# Mutations in a minibinder against sigma-70 region 4

## The starting design

The starting design was an 86-residue helical minibinder against sigma-70 region 4 type 2 from *Haliscomenobacter hydrossis*. All structures and outcomes here were computed rather than measured, and real binding may differ.

Target sequence: MINHFRRGKAQPQSDDLSLASELPGEAFDPATQQMVEYVQELIKTSLSEEDQLIMRLRAIEDYTYQEIADIMGMPIDTVSTRIHRARRILRNKI

Starting design: SIIIIIIITLLKNMPIETLRRIIRRLERRQGEKDPITVAARAILRRRERRGDDEANGYDDKALLKLLMLLVDIAEDEEEEEEEEEQ

Computed backbone of the complex, before any changes:
């Protein structure tokens, strides 16, 4: 029986970067609302779901790189590389 | 940069209570003298002088999340260079 490769199946937490579902109602003016929706859609289409979760953990939840590595089950160097790549992708597309 | 423009636009248009919360986070994470923190405080002062007291029935959690993500992206360039030079 092989069960030492369960890392890929164990999702740590919610895997939903649900910025759109958490938007303030219709309080913003249309131009600002469109800007918010543009950025959220760009995140969804430009990053994998895994990288979106990593970015949420880092930028929003303020986890350290080591904590993210433990949560995601990947080497800390991989976490660092993926974060910097994701940031560059978003900077270049926005 | 376009990211900075988006950040400033959000700061100008968000509810004033949310702006106060964001400024506190910026001060702790970025520092009081960071250009984004300084800009946010200036925007708050202008809005307070105008008597901007309209309260929106809204959830500010998503806006905080988005803004902190954008701030993180905007600052990455300088730290990315230092980190790679290790």
């Amino acid at each position: 029986m092989i069960n030492h490769f369960r890392r890929g199946k164990a999702q740590p937490q919610s895997d939903d970067l649900s910025l759109a579902s958490e938007l303030p109602g219709e309080a913003f003016d249309p131009a600002t609302q469109q800007m918010v929706e543009y950025v959220q859609e760009l995140i969804k289409t430009s990053l994998s779901e895994e990288d979106q979760l990593i970015m949420r953990l880092r930028a929003i939840e303020d986890y350290t790189y080591q904590e993210i590595a433990d949560i995601m089950g990947m080497p800390i160097d991989t976490v660092s590389t993926r974060i910097h790549r994701a940031r560059r992708i978003l900077r270049n597309k926005i | 940069s376009i990211i900075i423009i988006i950040i400033i636009t959000l700061l100008k248009n968000m509810p004033i209570e949310t702006l106060r919360r964001i400024i506190r986070r910026l001060e702790r994470r970025q520092g009081e003298k960071d250009p984004i923190t300084v800009a946010a405080r200036a925007i708050l002062r202008r809005r307070e002088r105008r008597g901007d007291d309209e309260a929106n029935g809204y959830d500010d959690k998503a806006l905080l999340k988005l803004l902190m993500l954008l701030v993180d992206i905007a600052e990455d360039e300088e730290e990315e260079e230092e980190e790679e030079e290790q």

Binder helix 4 formed most of the interface. Its Leu63, Leu66 and Leu69 covered a hydrophobic target surface including Phe28, Val36, Val39, Ile43 and Met55, while its Asp72 and Asp76 paired with the target's Arg87 and Arg91. Helix 1 rested against the target's Met35 and Ile94, and helix 2 reached target Ala59. Each trial was built on the best design so far, called the current lead.

## Trial 1: N56Y, L63N, L69E

N56Y, L63N and L69E, placed in the starting design, shifted predicted binding sharply for the worse. In helix 4, Leu63 had covered target Phe28, and Leu69 target Ile43, Met55 and Ala59; loop residue Asn56 had no stable contact. The variant could not be placed reliably, so burial of a charge at position 69 was only a possible cause.

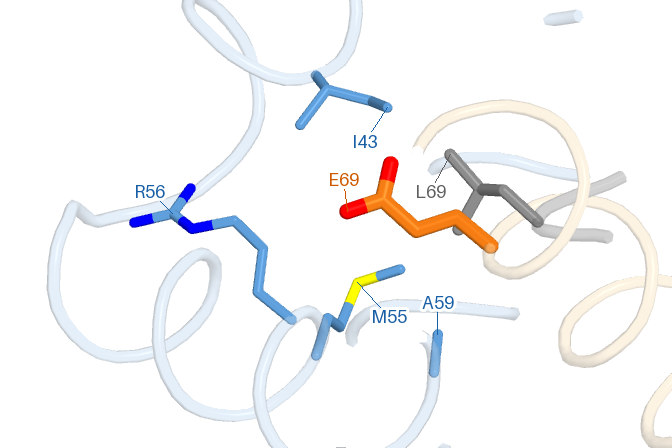
L69E, with the old side chain gray, the new one orange, and target Ile43, Met55, Arg56 and Ala59 blue. Each close-up shows one of several predicted models, with close polar atoms joined by dashes; the text goes by what most predictions agree on, which may be fewer bonds.

## Trial 2: K65Y

When K65Y was modeled, the complex was destabilized. Lys65 in helix 4 had touched target Leu19 and Ile60, near the like charge of Arg56. Tyrosine removed that charge and added packing on target Ile43, Met55 and Ala59. However, the binder shifted, and its Ile2 and Ile3 left target Ile94, which perhaps outweighed the local gain.

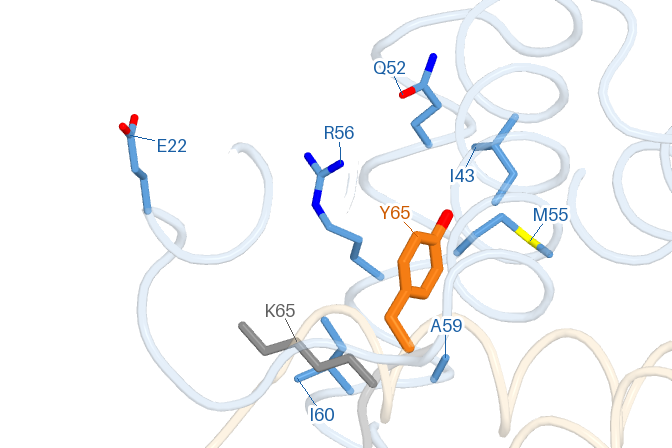
K65Y with target Ile43, Met55, Arg56, Ala59 and Ile60.

## Trial 3: K65P, D72E, I73L

K65P, D72E and I73L placed the design far below the current lead in predicted binding. All lay in helix 4, where Asp72 had paired with target Arg87 and Ile73 had met target Leu90 and Arg91. No dependable pose emerged. Proline disrupts helical hydrogen bonding, making K65P a plausible but untested cause.

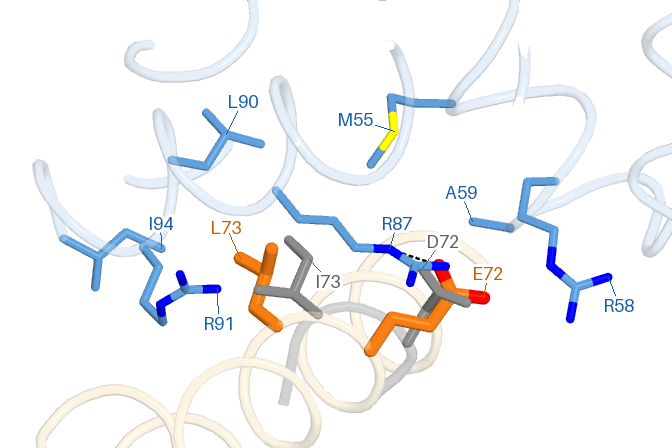
D72E and I73L with target Ala59, Arg87, Leu90 and Arg91.

## Trial 4: L63H, K65E, M68L

For L63H, K65E and M68L, the computed consequence was improved binding, and this variant became the current lead. Within helix 4, His63 kept target Phe28 and added Val36. Leu68 settled against target Ile60, whereas methionine had only grazed Ala59. Glu65 retained target Ile60 and probably relieved repulsion from Arg56. The pose also shifted, and no mutation could be credited alone.

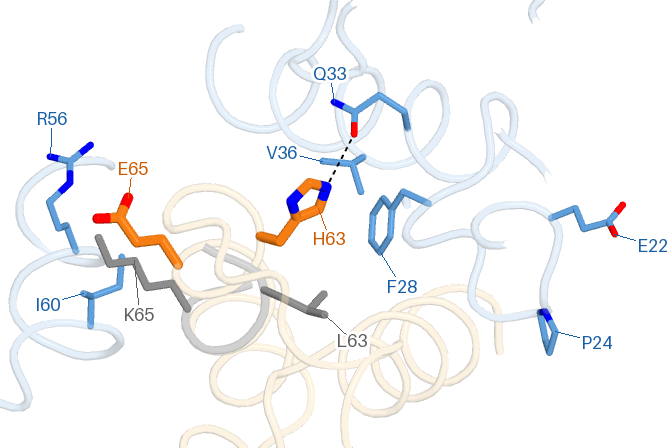
K65E and L63H with target Phe28, Val36, Arg56 and Ile60.

## Trial 5: T9Y, R25S, L69F

T9Y, R25S and L69F were predicted to be highly unfavorable for binding. Tyr9 in helix 1 added target Phe28 to threonine's contact with Thr32, and Phe69 spread beyond target Ile43 and Met55 to Arg56, Ala59 and Ile60. Ser25 in helix 2 lost arginine's hydrogen bond to the target's Ala59 backbone. That loss, or displacement by the bulky rings, may have been responsible.

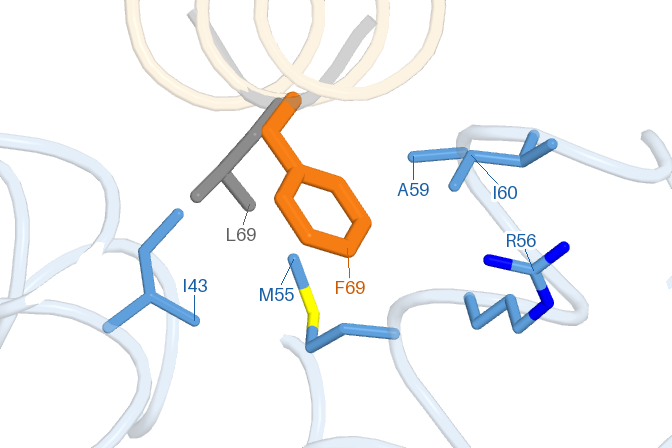
L69F with target Ile43, Met55 and Ile60, the old binder overlaid on the new pose.

## Trial 6: L70F

Following L70F, the binder was expected to bind about as strongly as before, so the current lead stayed. Leu70 in helix 4 had only brushed target Val39 and Ile94, whereas phenylalanine packed against both and Met35. Binder Ile3 meanwhile left target Ile94, and binder Leu69 left target Met55, suggesting an even trade.

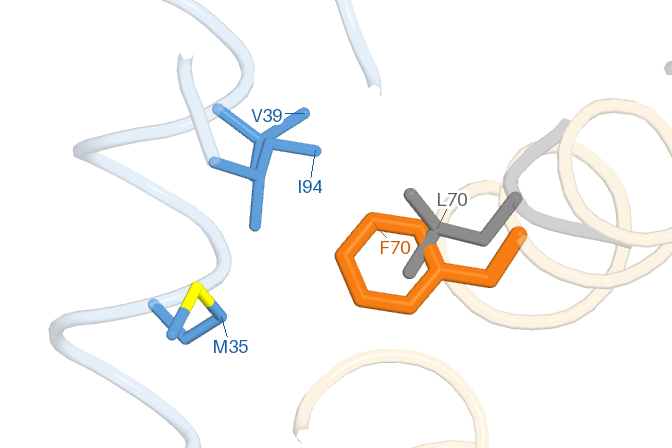
L70F with target Met35, Val39 and Ile94.

## Trial 7: R25W, L68W, D72Y

R25W, L68W and D72Y, introduced into the current lead, left predicted binding roughly where it was and were not kept. Trp25 lost the hydrogen bond to target Ala59, and Trp68 met target Ile60 as leucine had. Tyr72 exchanged the salt bridge to target Arg87 for a backbone hydrogen bond and wider packing, including Met55, Arg58 and Ile83. Gains and losses apparently balanced.

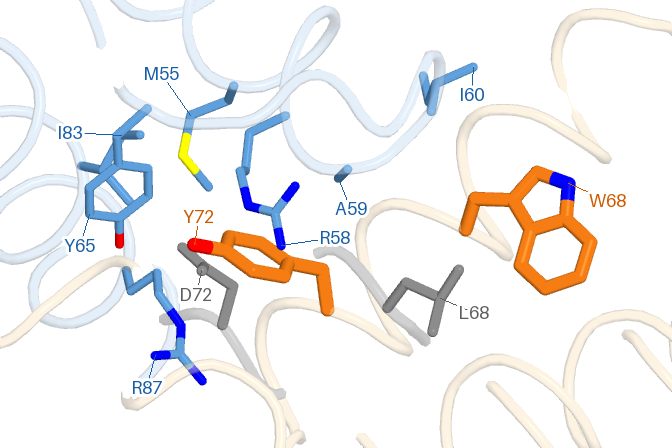
D72Y and L68W with target Met55, Ile60, Ile83 and Arg87.

## Trial 8: D72W

When D72W was modeled alone, the complex was essentially unaffected, and the current lead stood. Tryptophan covered the same target patch as tyrosine had. The salt bridge to target Arg87 disappeared, as did binder Arg29's hydrogen bond to target Arg58. Aromatic packing thus seemed able to replace the charge pair without surpassing it.

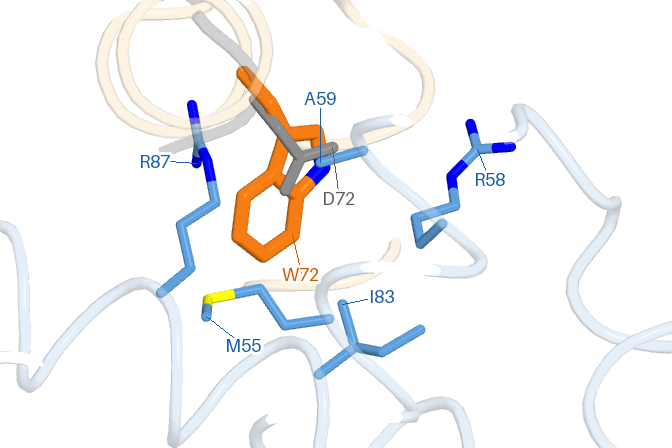
D72W with target Met55, Arg58, Ala59, Ile83 and Arg87.

## Trial 9: E77M

E77M placed the design level with the current lead in predicted binding and was not retained. Glu77 in helix 4 had no persistent contact in that lead, while methionine lay against target Arg91. Such peripheral packing presumably added little.

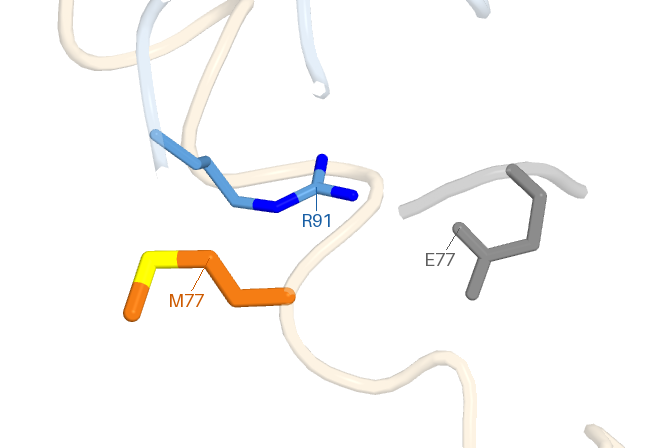
E77M with target Arg91, the old binder overlaid on the new pose.

## Trial 10: E65F, L70F, D72Y

For E65F, L70F and D72Y, the computed consequence was much worse binding, in a different pose. Phe65 lost glutamate's contact with target Ile60. Phe70 moved into the patch around target Ala59 and Arg87, displacing residue 72 toward target Leu90, Arg91 and Ile94. L70F and D72Y had each appeared in neutral variants, implicating E65F or the combination.

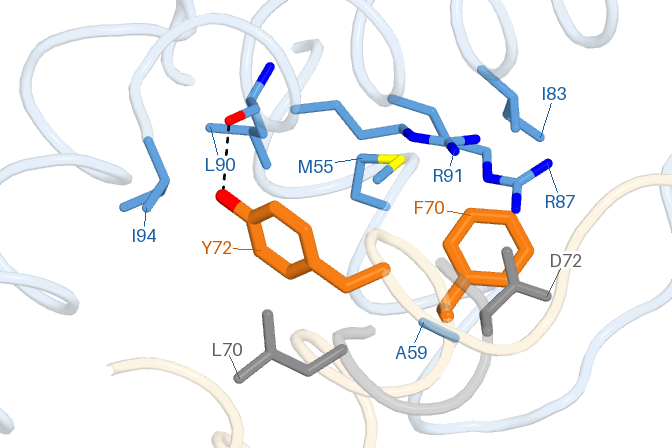
D72Y and L70F with target Ala59, Arg87, Leu90 and Ile94, the old binder overlaid on the new pose.

## Trial 11: H63L

H63L was predicted to be neutral for binding, and histidine stayed. The restored leucine kept target Val36 but lost Phe28. This suggested that the gain in trial 4 owed more to K65E, M68L or both.

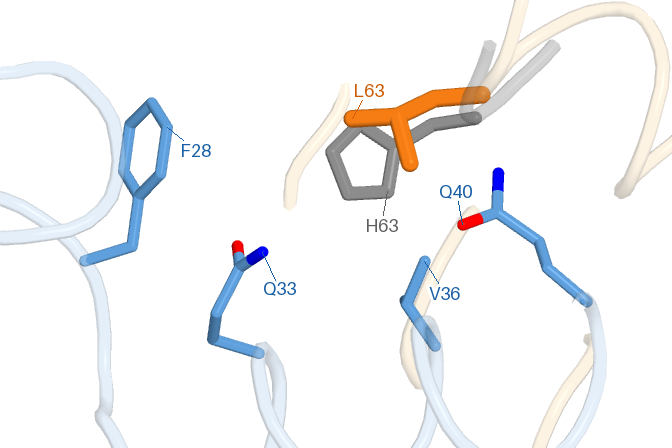
H63L with target Phe28, Gln33, Val36 and Gln40.

## Trial 12: N13Q

Following N13Q, the binder was expected to bind more strongly, and this variant became the current lead. Asn13 in helix 1 had rested on target Phe28. Glutamine, one methylene longer, hydrogen-bonded to target Asp29 and Thr32, so its reach probably suited this polar spot. In the shifted pose, binder Arg28 also formed a salt bridge with target Asp62.

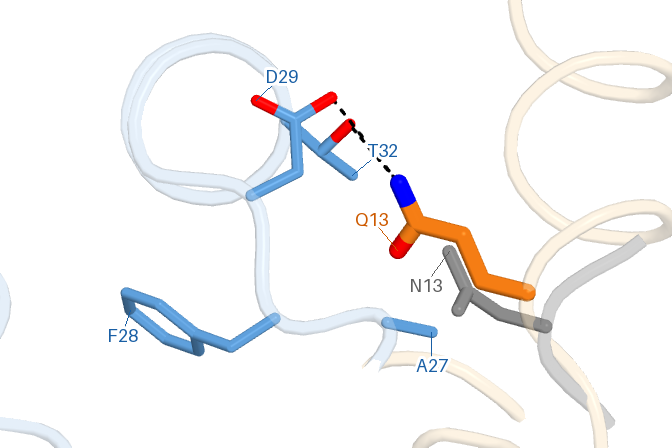
N13Q with target Phe28, Asp29 and Thr32.

## Trial 13: R28N, L68A, L69G

R28N, L68A and L69G, placed in the current lead, shifted predicted binding steeply downward. Asn28 in helix 2 lost the salt bridge to target Asp62, although Ala68 still touched target Ile60. Gly69 gave up target Ile43 and Met55, probably leaving a gap and loosening helix 4. These effects were not separated.

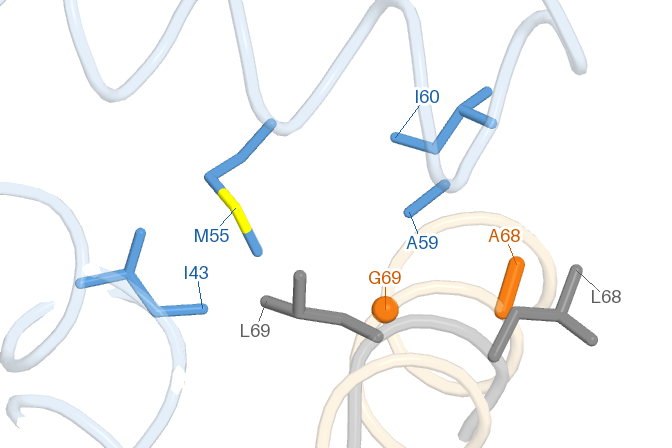
L68A and L69G with target Ile43, Met55, Ala59 and Ile60.

## Trial 14: Q13N, E81A, E82A

When Q13N, E81A and E82A were modeled, the complex was destabilized. Asn13 returned to target Phe28, losing the hydrogen bonds to Asp29 and Thr32. The helix 5 glutamates had made little or no target contact, and the alanines made none that lasted. Together with trial 12, this pointed to the loss of Gln13.

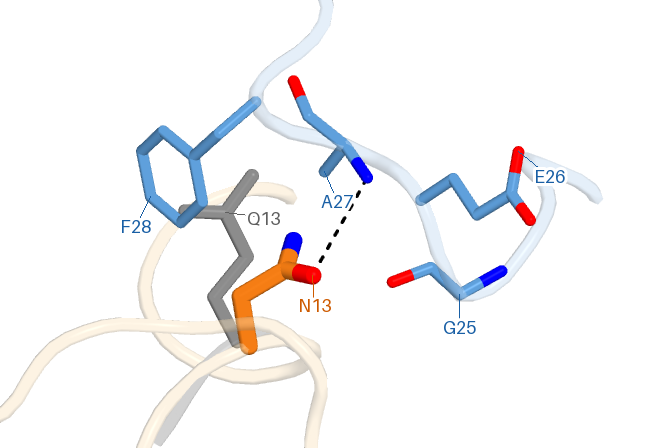
Q13N with target Glu26, Ala27 and Phe28, the old binder overlaid on the new pose.

## Trial 15: N56Y

N56Y placed the design level with the current lead in predicted binding, and the lead was unchanged. Asparagine had skimmed target Glu26, whereas tyrosine leaned on Ala27. This small contact between loops appeared to matter little.

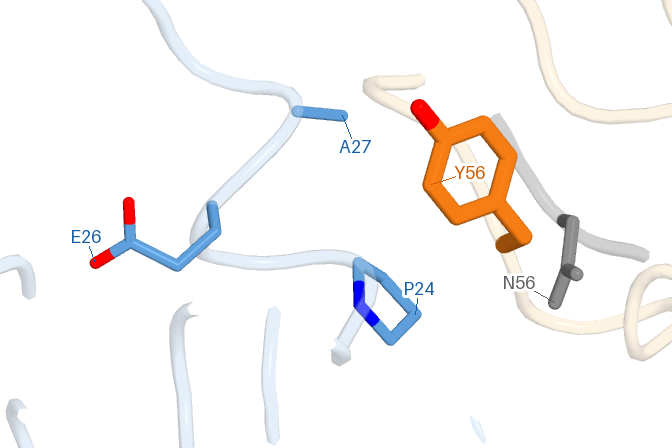
N56Y with target Pro24, Glu26 and Ala27.

## Trial 16: N56Y, L69Q, E80D

For N56Y, L69Q and E80D, the computed consequence was improved binding, making this variant the current lead. Gln69 lay against target Ala59 and Ile60, where leucine had met Ile43 and Met55, and binder Glu77 gained a salt bridge to target Arg91. Tyr56 only skirted the target, and loop position 80 made no stable contact before or after. Since N56Y alone had been neutral, L69Q, E80D or the combination probably mattered, but the contacts did not clearly explain why.

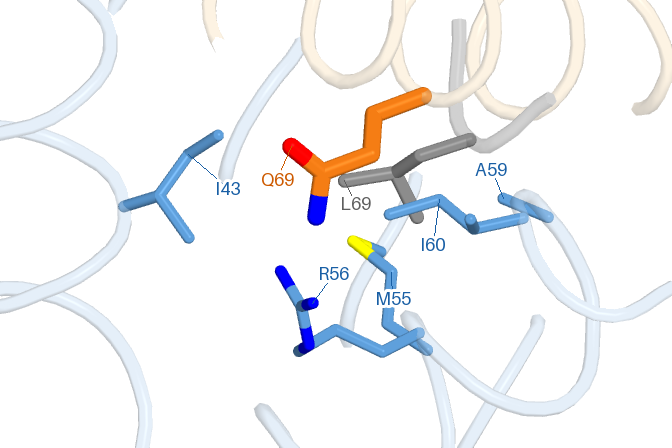
L69Q with target Ile43, Met55, Ala59 and Ile60.

## Trial 17: T18D, Y58P, A62P

T18D, Y58P and A62P were predicted to be strongly unfavorable for binding. Position 18 in helix 2 stayed clear of the target. Pro58 lost tyrosine's packing from the binder loop onto target Ala27 and Phe28. Pro62, like alanine, scarcely reached target Gln40, but may have distorted helix 4. Either proline could have contributed.

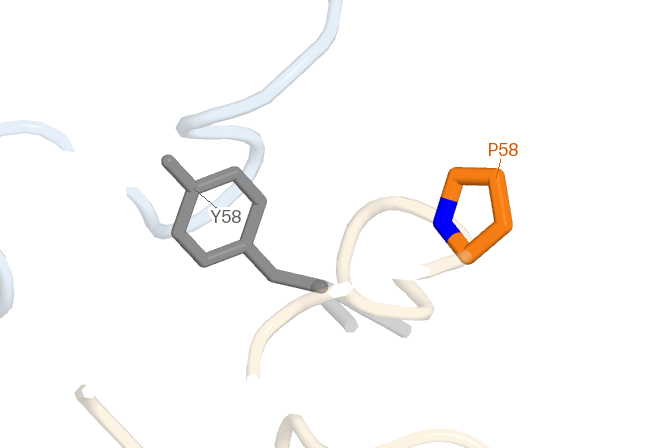
Y58P, with the old binder overlaid on the new pose and no target residue near enough to draw.

## Trial 18: I3L, T18D, D72N

Following I3L, T18D and D72N, the binder was expected to bind more weakly. Leu3 in helix 1 kept target Ile94 but lost Arg91, and Asp18 again had no stable contact. Asn72 replaced the salt bridge to target Arg87 with a hydrogen bond, and binder Glu77 lost its pairing with target Arg91. Removing the charge without adding aromatic packing may have been costly, though D72N was not isolated.

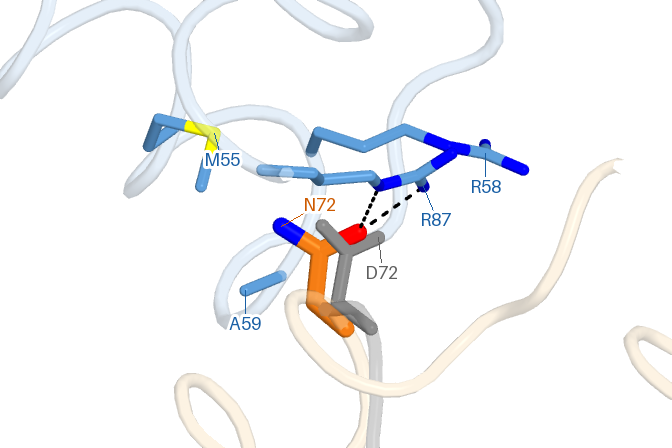
D72N with target Met55, Arg58, Ala59 and Arg87.

## The final design

The best design came from trial 16 and carried N13Q, N56Y, L63H, K65E, M68L, L69Q and E80D. Its predicted binding was far better than that of the starting design, and its interface was modeled with confidence.

Final design: SIIIIIIITLLKQMPIETLRRIIRRLERRQGEKDPITVAARAILRRRERRGDDEAYGYDDKAHLELLLQLVDIAEDEEEDEEEEEQ

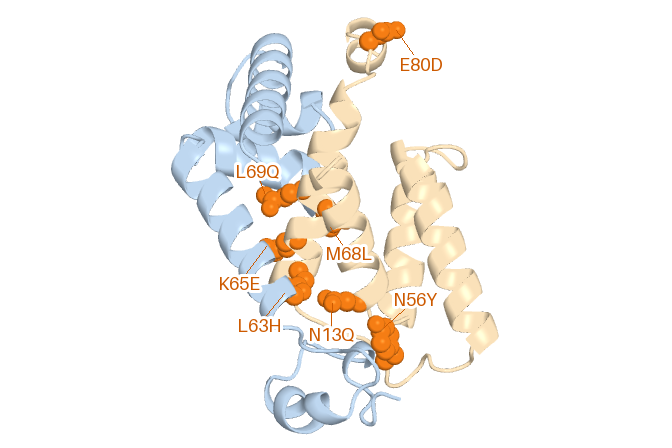
The final complex, with the target pale blue, the binder pale orange and side chains differing from the start as orange spheres.

## What this target wants from a binder

The predictions favored an intact helix 4, with Leu66 against target Val36 and Val39, Leu68 against Ile60, and Ile73 against Leu90 and Arg91. Binder position 63 accepted histidine or leucine. The best design used glutamate at 65 and uncharged glutamine at 69, although both arrived with other mutations. Acidic binder residues at 72 and 75–79 complemented target Arg87 and Arg91, and an aromatic at 72 was tolerated without gain.

Outside that helix, the clearest predicted preference was for glutamine over asparagine at binder position 13, beside target Thr32. Binder Ile3, Ile6 and Tyr58 supplied hydrophobic packing, while Arg25, Arg28 and Arg29 engaged target Asp62 and the nearby backbone.

The predictions disfavored aromatics at binder position 65 and combinations containing helix 4 prolines or glutamate, glycine or phenylalanine at 69. Added bulk alone never improved predicted binding, and often cost contacts elsewhere.